# Reading a binding surface on ornithine aminotransferase

The binder in this tutorial covers a patch of helices and connecting loops on ornithine aminotransferase from Acuticoccus, where aromatic and aliphatic side chains mix with charged ones. Every structure and every outcome described here is computed rather than measured.

Target sequence, possibly a single domain of the protein: MRSDRDIKNDILAELEWDPEVEMADIGVTVVDGAVTLSGSVPSYPERKAAERAAKRVKGVVSIAEDIRVRPANAPFCDDSSLAKRIAHVLEWDPALPHDLIQAEVRDGAVTLTGEVQWHFQRELVEAHVTRIGGIQSVTNLLTVTPHAARREVKREIVRALHRNADVEAANIDIDVKDGVVSIGGQVKAYYEKELVKNAVWKAPGVTAIEDHIKIG

Starting minibinder, 93 residues: GNKVKFSIDDNGNDGDEEEVDVSDGYFPFIILPGDELYPMPNKVPEPNPDLLDNYKKKLKKAKKELKKTKSKKYKKGFKQLIVYFKIMIKKLQ

The predicted pose of the binder on its target:
């Protein structure tokens, strides 16, 4: 059983040696294995890094985050200014359906809602938001919604494969369930497998690929 | 390594050549409210949906914004964005 003092000292050591964290403004309190991180960091990624560092320590039961993000080169950003910066970044990325994405900002905490067609879009929105200065936290509630019926998605994939002279579509098995595409069968070379996967990813509403294609 | 030449005038047409060093997946900067420089990614997303029309629409929009902008700083930003969209359109064709 590790003492709270030992847990605290180990957390402070993890923070000190982590190159992603400036620990000078971070306070640590431990009571019965429950950790509270307090103080300030200059960015949201640093806030997340401090949390990860504390989680690596044996004996930590729970973590409460009370760290404020305070950018070194900017005054406090109000929620209206943050919302405008988020909207601007999302508007200019052509890979995103920005008009289907809502960002709510309260005390620097961002909540993302709406619908996207592909999982990479959900990840891309979060990646953009976490890099905007002044963000305190991000809660990503975006959903991925398949748009095409199973039969139509399969038909589109087969059609795309037939247009590719290097791939014999008759040797490829395709099944679609809830946006997940299972592909099986056989190709002659690794690059042909990549051609098949690329064709699948181009279909709307595909959220994941289960790759069972054999080479040989 | 990666250097990209571009020549875009204030109307979105070809102008004097400039050179931009592209590295680490970041290519043009956009200027956010509050004068924050934000780097845009220069890689096509994977999976690779058909984005060609979306990039063409944003290119048209960037050219319109360039003509409306009076700030020398924002003009430079939109010119870089126009180059970025032209490069991405070429990659998608």
């Amino acid at each position: 059983m590790r003492s709270d003092r030992d847990i605290k000292n180990d957390i402070l050591a993890e923070l000190e040696w982590d190159p992603e964290v400036e620990m000078a403004d971070i306070g640590v309190t431990v009571v019965d294995g429950a950790v509270t991180l307090s103080g300030s960091v200059p960015s949201y990624p640093e806030r997340k890094a401090a949390e990860r560092a504390a989680k690596r320590v044996k004996g930590v039961v729970s973590i409460a985050e009370d760290i404020r993000v305070r950018p070194a080169n900017a005054p406090f950003c109000d929620d209206s200014s943050l919302a405008k910066r988020i909207a601007h970044v999302l508007e200019w990325d052509p890979a995103l359906p920005h008009d289907l994405i809502q960002a709510e900002v309260r005390d620097g905490a961002v909540t993302l809602t709406g619908e996207v067609q592909w999982h990479f879009q959900r990840e891309l929105v979060e990646a953009h938001v976490t890099r905007i200065g002044g963000i305190q936290s991000v809660t990503n509630l975006l959903t991925v919604t398949p748009h095409a019926a199973r039969r139509e998605v399969k038909r589109e994939i087969v059609r795309a494969l037939h247009r590719n002279a290097d791939v014999e579509a008759a040797n490829i098995d395709i099944d679609v369930k809830d946006g997940v595409v299972s592909i099986g069968g056989q190709v002659k070379a690794y690059y042909e497998k990549e051609l098949v996967k690329n064709a699948v990813w181009k279909a709307p509403g595909v959220t994941a690929i289960e790759d069972h294609i054999k080479i040989g | 390594g990666n250097k990209v030449k571009f020549s875009i005038d204030d109307n979105g047409n070809d102008g004097d050549e400039e050179e931009v060093d592209v590295s680490d997946g970041y290519f043009p900067f956009i200027i956010l409210p509050g004068d924050e420089l934000y780097p845009m990614p220069n890689k096509v997303p994977e999976p690779n949906p058909d984005l060609l029309d979306n990039y063409k629409k944003k290119l048209k929009k960037a050219k319109k914004e360039l003509k409306k902008t009076k700030s020398k700083k924002y003009k430079k930003g939109f010119k870089q964005l126009i180059v970025y969209f032209k490069i991405m359109i070429k990659k998608l064709q």

At the outset, the binder's strands and loops lie against the target's Arg85, His88, Val89, His128 and Arg131, while its two helices meet the target's Trp92 and Pro94. Each mutant is compared with the parent, meaning the best design so far.

## 1. Position 85

What happens when phenylalanine 85, in the binder's second helix, is changed to leucine?

Prediction: Affinity is much lower. The phenylalanine rests against the target's Trp92 and Pro94, whereas the mutant cannot be placed on the target with confidence. A flat aromatic face may suit these two rings better than a smaller, branched side chain.

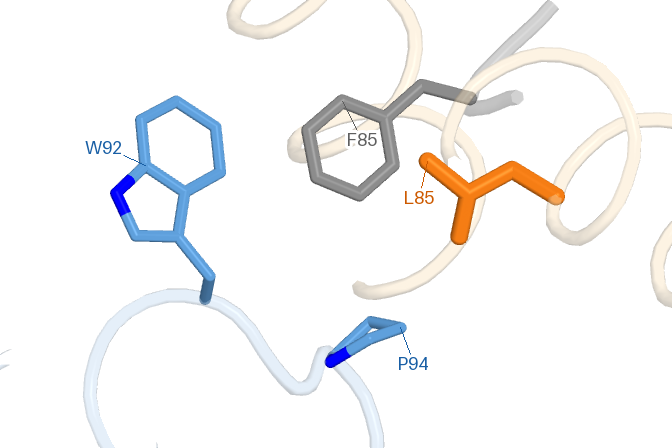
Phenylalanine 85 to leucine beside the target's Trp92 and Pro94, with the old side chain gray, the new one orange and target residues blue. In every panel, a dashed line is a polar contact in that particular model; some don't hold up in repeat predictions, and the text doesn't count them.

## 2. Positions 39 and 48

How does the binder fare with proline 39 to glutamine in a strand and asparagine 48 to histidine in a loop?

Prediction: The pair boosts binding, and this mutant becomes the parent. Position 39 keeps its backbone hydrogen bond to the target's Arg131. Binder Asn48 had no stable contact, but histidine lies against the target's Trp118. That meeting of rings could help, although neither mutation is tested alone.

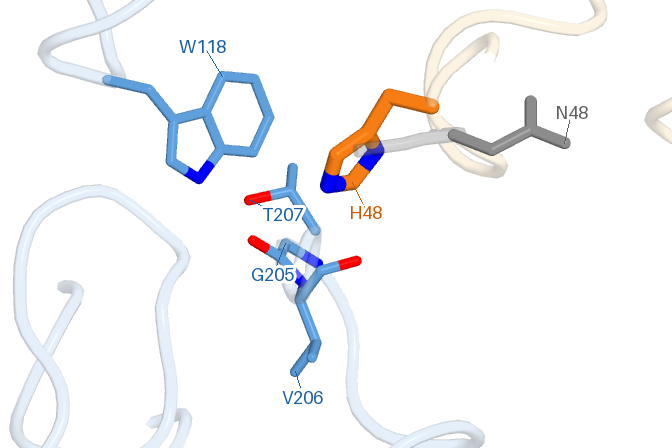
Asparagine 48 to histidine, with the target's Trp118, Gly205, Val206 and Thr207.

## 3. Position 40

What follows from changing methionine 40, in a binder loop, to phenylalanine?

Prediction: Affinity is higher, so Phe40 is carried forward. Both side chains touch the target's Asp93 and His128, so the contacts at this position do not explain the gain. A rigid ring may fill the space better than a flexible chain. Nearby, binder Tyr38 gains contact with the target's Ile132.

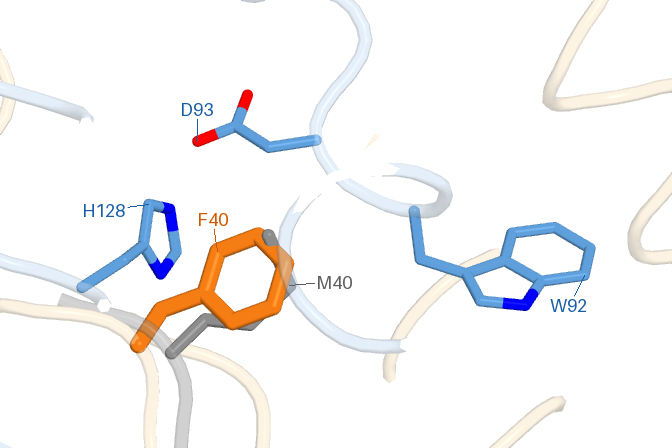
Methionine 40 to phenylalanine among the target's Trp92, Asp93 and His128.

## 4. Position 38

What is the effect of tyrosine 38 to isoleucine, in a binder strand?

Prediction: This mutation diminishes binding. Tyrosine fits among the target's Val89, His128, Arg131 and Ile132, and hydrogen-bonds to both the backbone and side chain of His128. Isoleucine still touches Val89 and His128, but the hydrogen bonds disappear and the binder shifts. The pocket appears to want more than hydrophobic bulk.

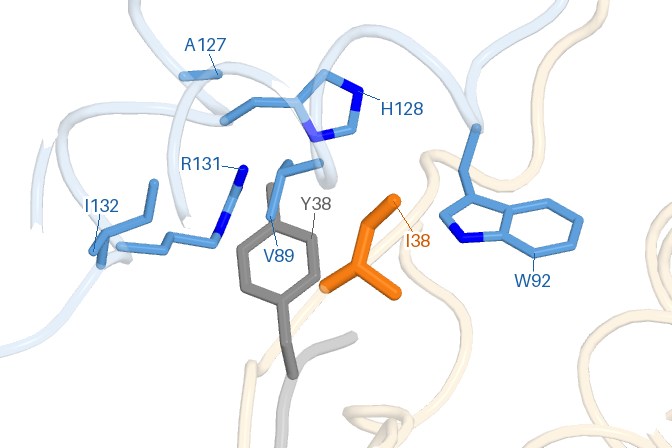
Tyrosine 38 to isoleucine, with the target's Val89, His128, Arg131 and Ile132.

## 5. Position 38

And if the binder's mutation is tyrosine 38 to tryptophan?

Prediction: Affinity is far lower. Of the tyrosine's partners on the target, only Val89 remains, and the hydrogen bonds to His128 are again missing. Taken with isoleucine, this suggests that the site depends on tyrosine's particular shape and well-placed hydroxyl, which a larger ring does not reproduce.

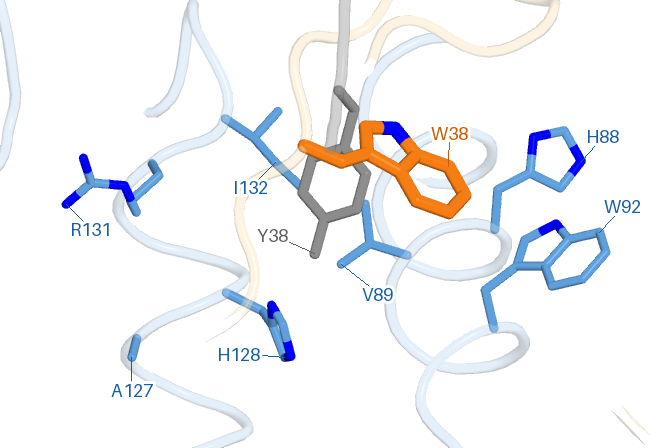
Tyrosine 38 to tryptophan, with the target's Val89, Trp92, His128 and Arg131.

## 6. Positions 51 and 85

What comes of leucine 51 to serine together with phenylalanine 85 to methionine, one in each binder helix?

Prediction: Binding is greatly diminished. The leucine touched the target's Ala95 and Phe120, while the small, polar serine has no lasting partner. Methionine keeps the target's Pro94 but loses Trp92. Either loss of nonpolar contact could be responsible.

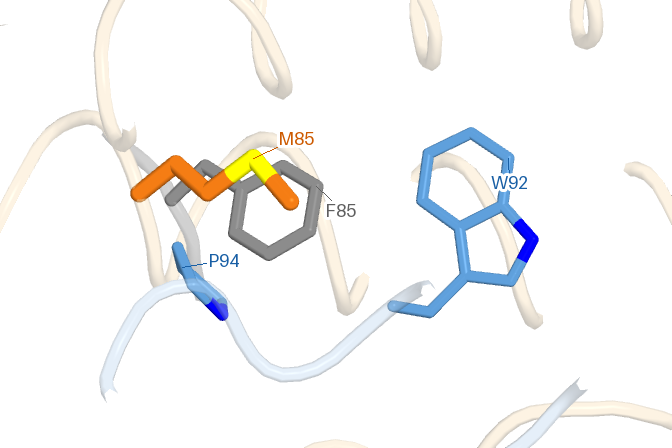
Phenylalanine 85 to methionine beside the target's Trp92 and Pro94.

## 7. Position 41

How does the complex respond to proline 41 to serine, in a binder loop?

Prediction: The mutant's affinity is much lower. Proline nestles against the target's Ala127, His128 and Arg131. Serine touches the target's Leu124 instead, and the binder moves, with its Leu32 leaving the target's Arg85, His88 and Val89. Proline restricts the backbone, so it may both shape the loop and supply a compact nonpolar surface.

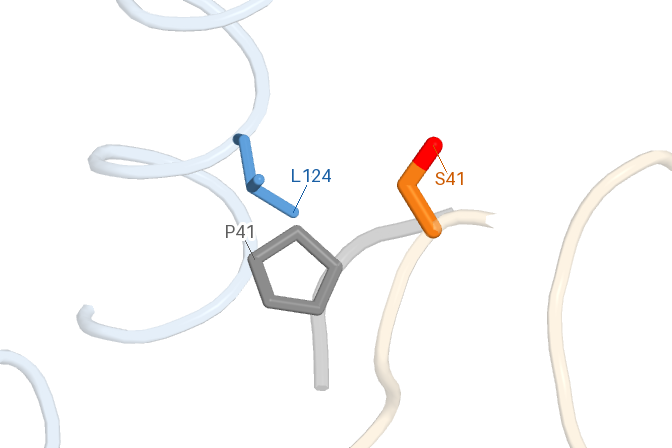
Proline 41 to serine near the target's Leu124, with the old binder laid onto the new pose.

## 8. Position 81

What does leucine 81 to histidine do in the binder's second helix?

Prediction: It sharply diminishes binding. Both residues touch the target's Trp92, so the contacts offer no explanation. One possibility is that histidine's polar nitrogens are costly to bury in the nonpolar cluster around that tryptophan.

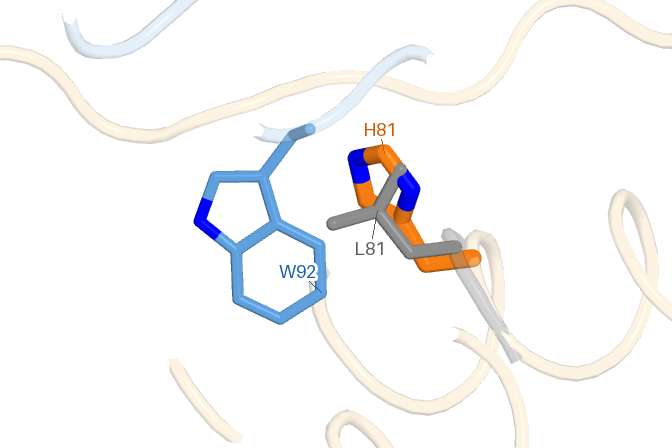
Leucine 81 to histidine next to the target's Trp92.

## 9. Positions 32 and 51

What if leucine 32 to threonine, in a binder strand, is combined with leucine 51 to tyrosine in the first helix?

Prediction: Affinity is far lower for this pair. Binder Leu32 spanned the target's Arg85, His88 and Val89, but threonine reaches only His88. Tyrosine keeps the target's Ala95 and Phe120 and adds a hydrogen bond to its Gln121, yet the binder shifts. A new hydrogen bond does not guarantee a gain, and the two mutations' effects cannot be separated.

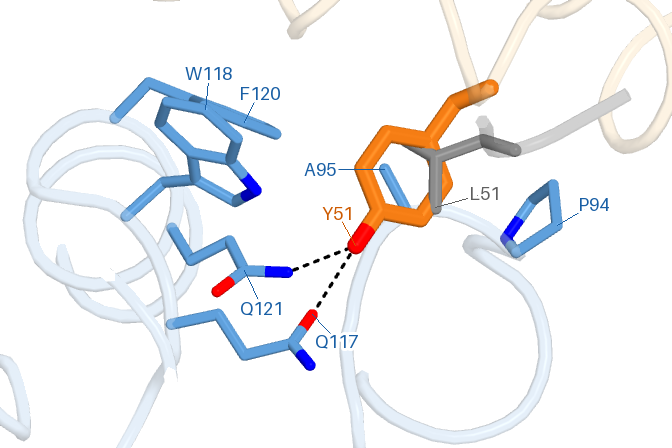
Leucine 51 to tyrosine, with the target's Ala95, Trp118, Phe120 and Gln121.

## 10. Position 51

How does the binder do with leucine 51 to methionine alone?

Prediction: Binding is strongly diminished. Methionine keeps the target's Ala95 and reaches its Leu96 and Trp118, but gives up Phe120. Farther away, binder Glu36 and Tyr38 lose their hydrogen bonds to the target backbone at Gly133 and His128. Leucine's branched shape may help seat the whole binder.

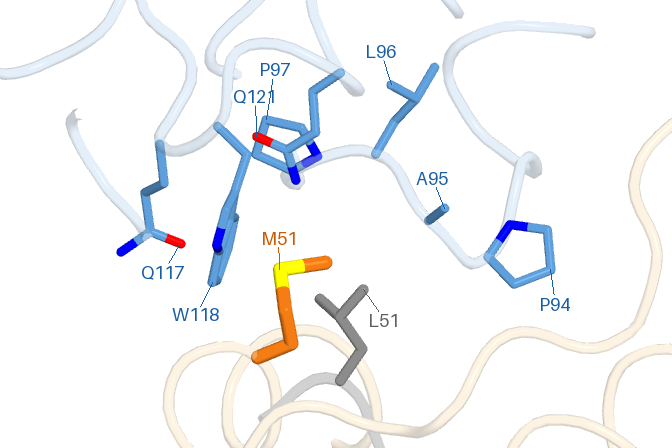
Leucine 51 to methionine, with the target's Ala95, Leu96 and Trp118.

## 11. Position 85

What does phenylalanine 85 to leucine do now that the parent carries Gln39, Phe40 and His48?

Prediction: Once again, affinity is much lower. This time the model shows leucine touching the target's Pro94 but missing Trp92, just as methionine did. That supports the idea that phenylalanine's ring is needed to span both.

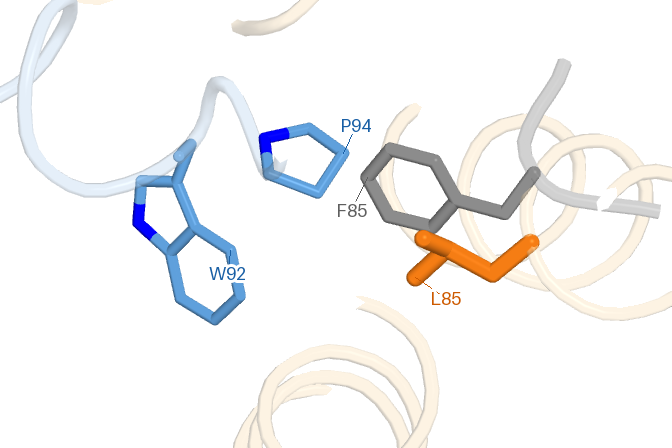
Phenylalanine 85 to leucine, with the target's Trp92 and Pro94.

## 12. Positions 54 and 58

What results from asparagine 54 to tyrosine and lysine 58 to leucine, both in the binder's first helix?

Prediction: Together they greatly diminish binding. The asparagine hydrogen-bonded to the target's backbone at Pro94, and the lysine did so at Glu91. Tyrosine only grazes Pro94. Leucine preserves the lysine's contact with the target's Trp92 and Pro94, but its side chain cannot donate a hydrogen bond. The exposed backbone here probably favors polar partners, though neither mutation is isolated.

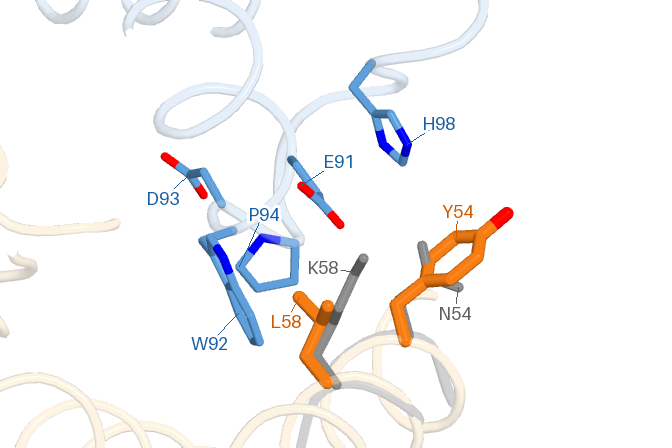
Asparagine 54 to tyrosine and lysine 58 to leucine, with the target's Glu91, Trp92 and Pro94.

## 13. Position 41

What about proline 41 to glutamine in the binder's loop?

Prediction: Affinity falls far below the parent's. Glutamine finds no consistent partner where proline met the target's Ala127, His128 and Arg131, and the binder shifts as it did with serine. Short and long polar replacements behave alike, which points to the missing proline ring as the likely cause.

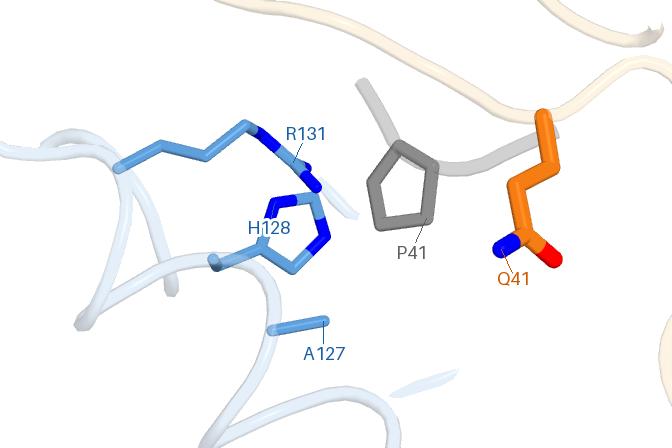
Proline 41 to glutamine, with the target's Ala127, His128 and Arg131.

## 14. Positions 32 and 41

How does the binder respond to leucine 32 to isoleucine along with proline 41 to glutamate?

Prediction: The combination diminishes binding by a wide margin. Isoleucine holds the target's His88 and Val89 but loses Arg85. Glutamate makes no stable contact, even though proline lay against the target's positively charged Arg131. The earlier mutants make position 41 a plausible culprit, but isoleucine may contribute too.

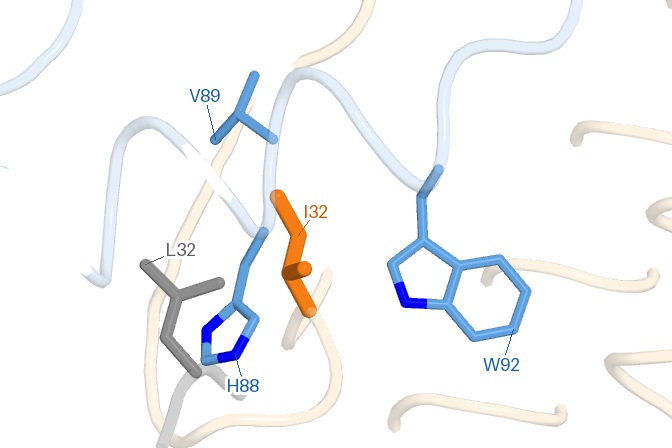
Leucine 32 to isoleucine by the target's His88, Val89 and Trp92, with the old binder laid onto the new pose.

## 15. Positions 33 and 36

What happens with proline 33 to valine in a binder loop and glutamate 36 to asparagine in the following strand?

Prediction: Affinity is much lower, and no reliable binding arrangement emerges. In the parent, the proline rests on the target's Arg85 and His88, while the glutamate forms a salt bridge with Arg85 and a hydrogen bond to the target's Gly133 backbone. Losing the charge, loosening the loop, or both could account for this.

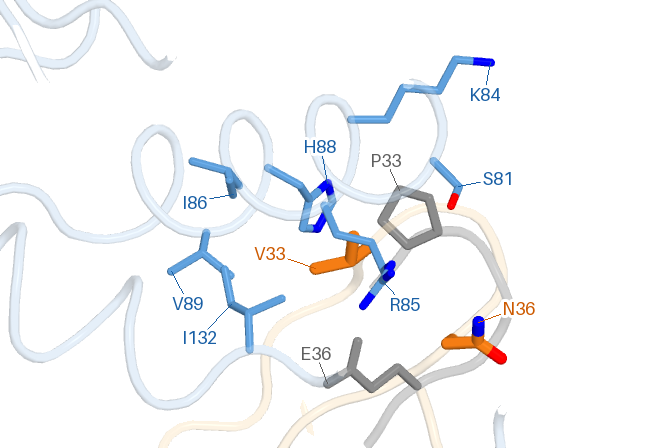
Proline 33 to valine and glutamate 36 to asparagine near the target's Arg85 and His88, with the mutant laid onto the parent's pose.

## 16. Position 43

What is the effect of lysine 43 to isoleucine, in a binder loop?

Prediction: The mutation boosts binding, and Ile43 joins the parent. Lysine had no steady partner, whereas isoleucine settles against the target's Leu124. Binder Pro45 and Glu46 also gain contact with the target's Ala95 and Phe120, respectively. A nonpolar side chain seems to make use of a hydrophobic spot that lysine left unused.

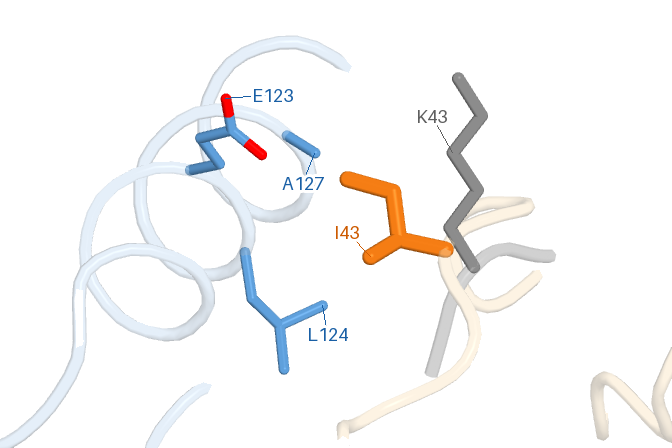
Lysine 43 to isoleucine, with the target's Glu123, Leu124 and Ala127.

## 17. Position 40

How does phenylalanine 40 to alanine affect the binder?

Prediction: Affinity is far lower. Alanine loses the target's Asp93 and His128 and merely brushes its Arg131, while binder Lys58 loses a salt bridge to the target's Glu91. Since phenylalanine ranks above both methionine and alanine, this space appears to favor a large, rigid side chain.

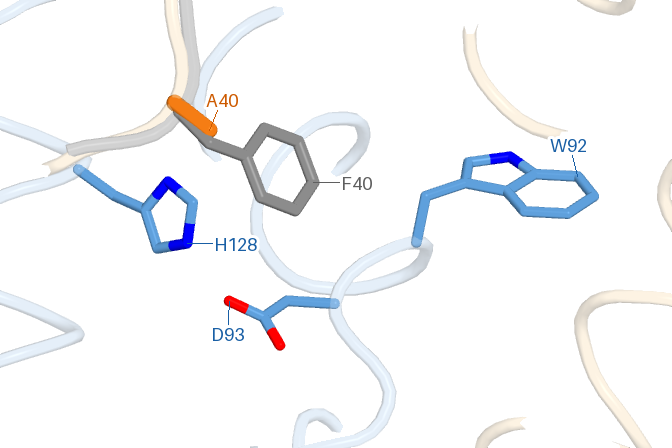
Phenylalanine 40 to alanine, with the target's Trp92, Asp93 and His128.

## What this target wants from a binder

The best design is mutant 16, which carries proline 39 to glutamine, methionine 40 to phenylalanine, lysine 43 to isoleucine and asparagine 48 to histidine. Its predicted affinity is much higher than the starting design's, and its interface is modelled with confidence.

Final sequence: GNKVKFSIDDNGNDGDEEEVDVSDGYFPFIILPGDELYQFPNIVPEPHPDLLDNYKKKLKKAKKELKKTKSKKYKKGFKQLIVYFKIMIKKLQ

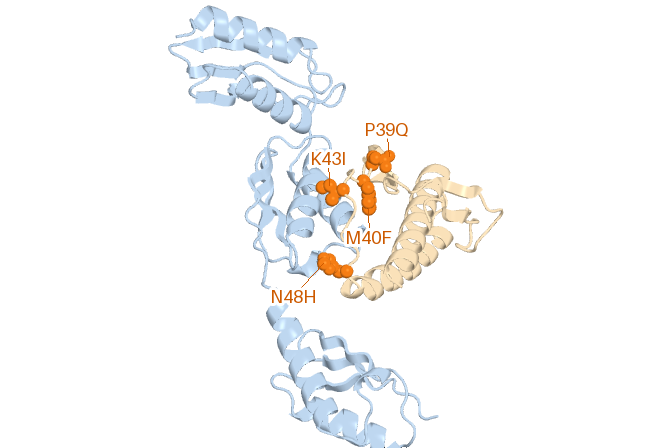
The final complex, with the target pale blue, the binder pale orange and the side chains that differ from the start as orange spheres.

Around the target's Trp92 and Pro94, the predictions favor an aromatic Phe85 and a nonpolar Leu81 on the binder. Around the target's His128, they favor Tyr38 for its fit and hydrogen bonds, Phe40 for its bulk and Pro41 for its compact ring. They also favor branched hydrophobic side chains at binder positions 43 and 51, with isoleucine against the target's Leu124 and leucine against its Ala95.

Evidence from paired mutations is less direct. It supports keeping binder Leu32, Pro33 and Glu36 around the target's Arg85, the hydrogen-bond donors Asn54 and Lys58 by the backbone of the target's Pro94 and Glu91, and Gln39 together with His48, which meets the target's Trp118.

The predictions argue against shrinking binder positions 40 or 85, putting polar residues at 41 or 81, and assuming that a similar side chain will do at 38 or 51. They favor preserving these close fits while extending nonpolar contact from positions that lack a partner.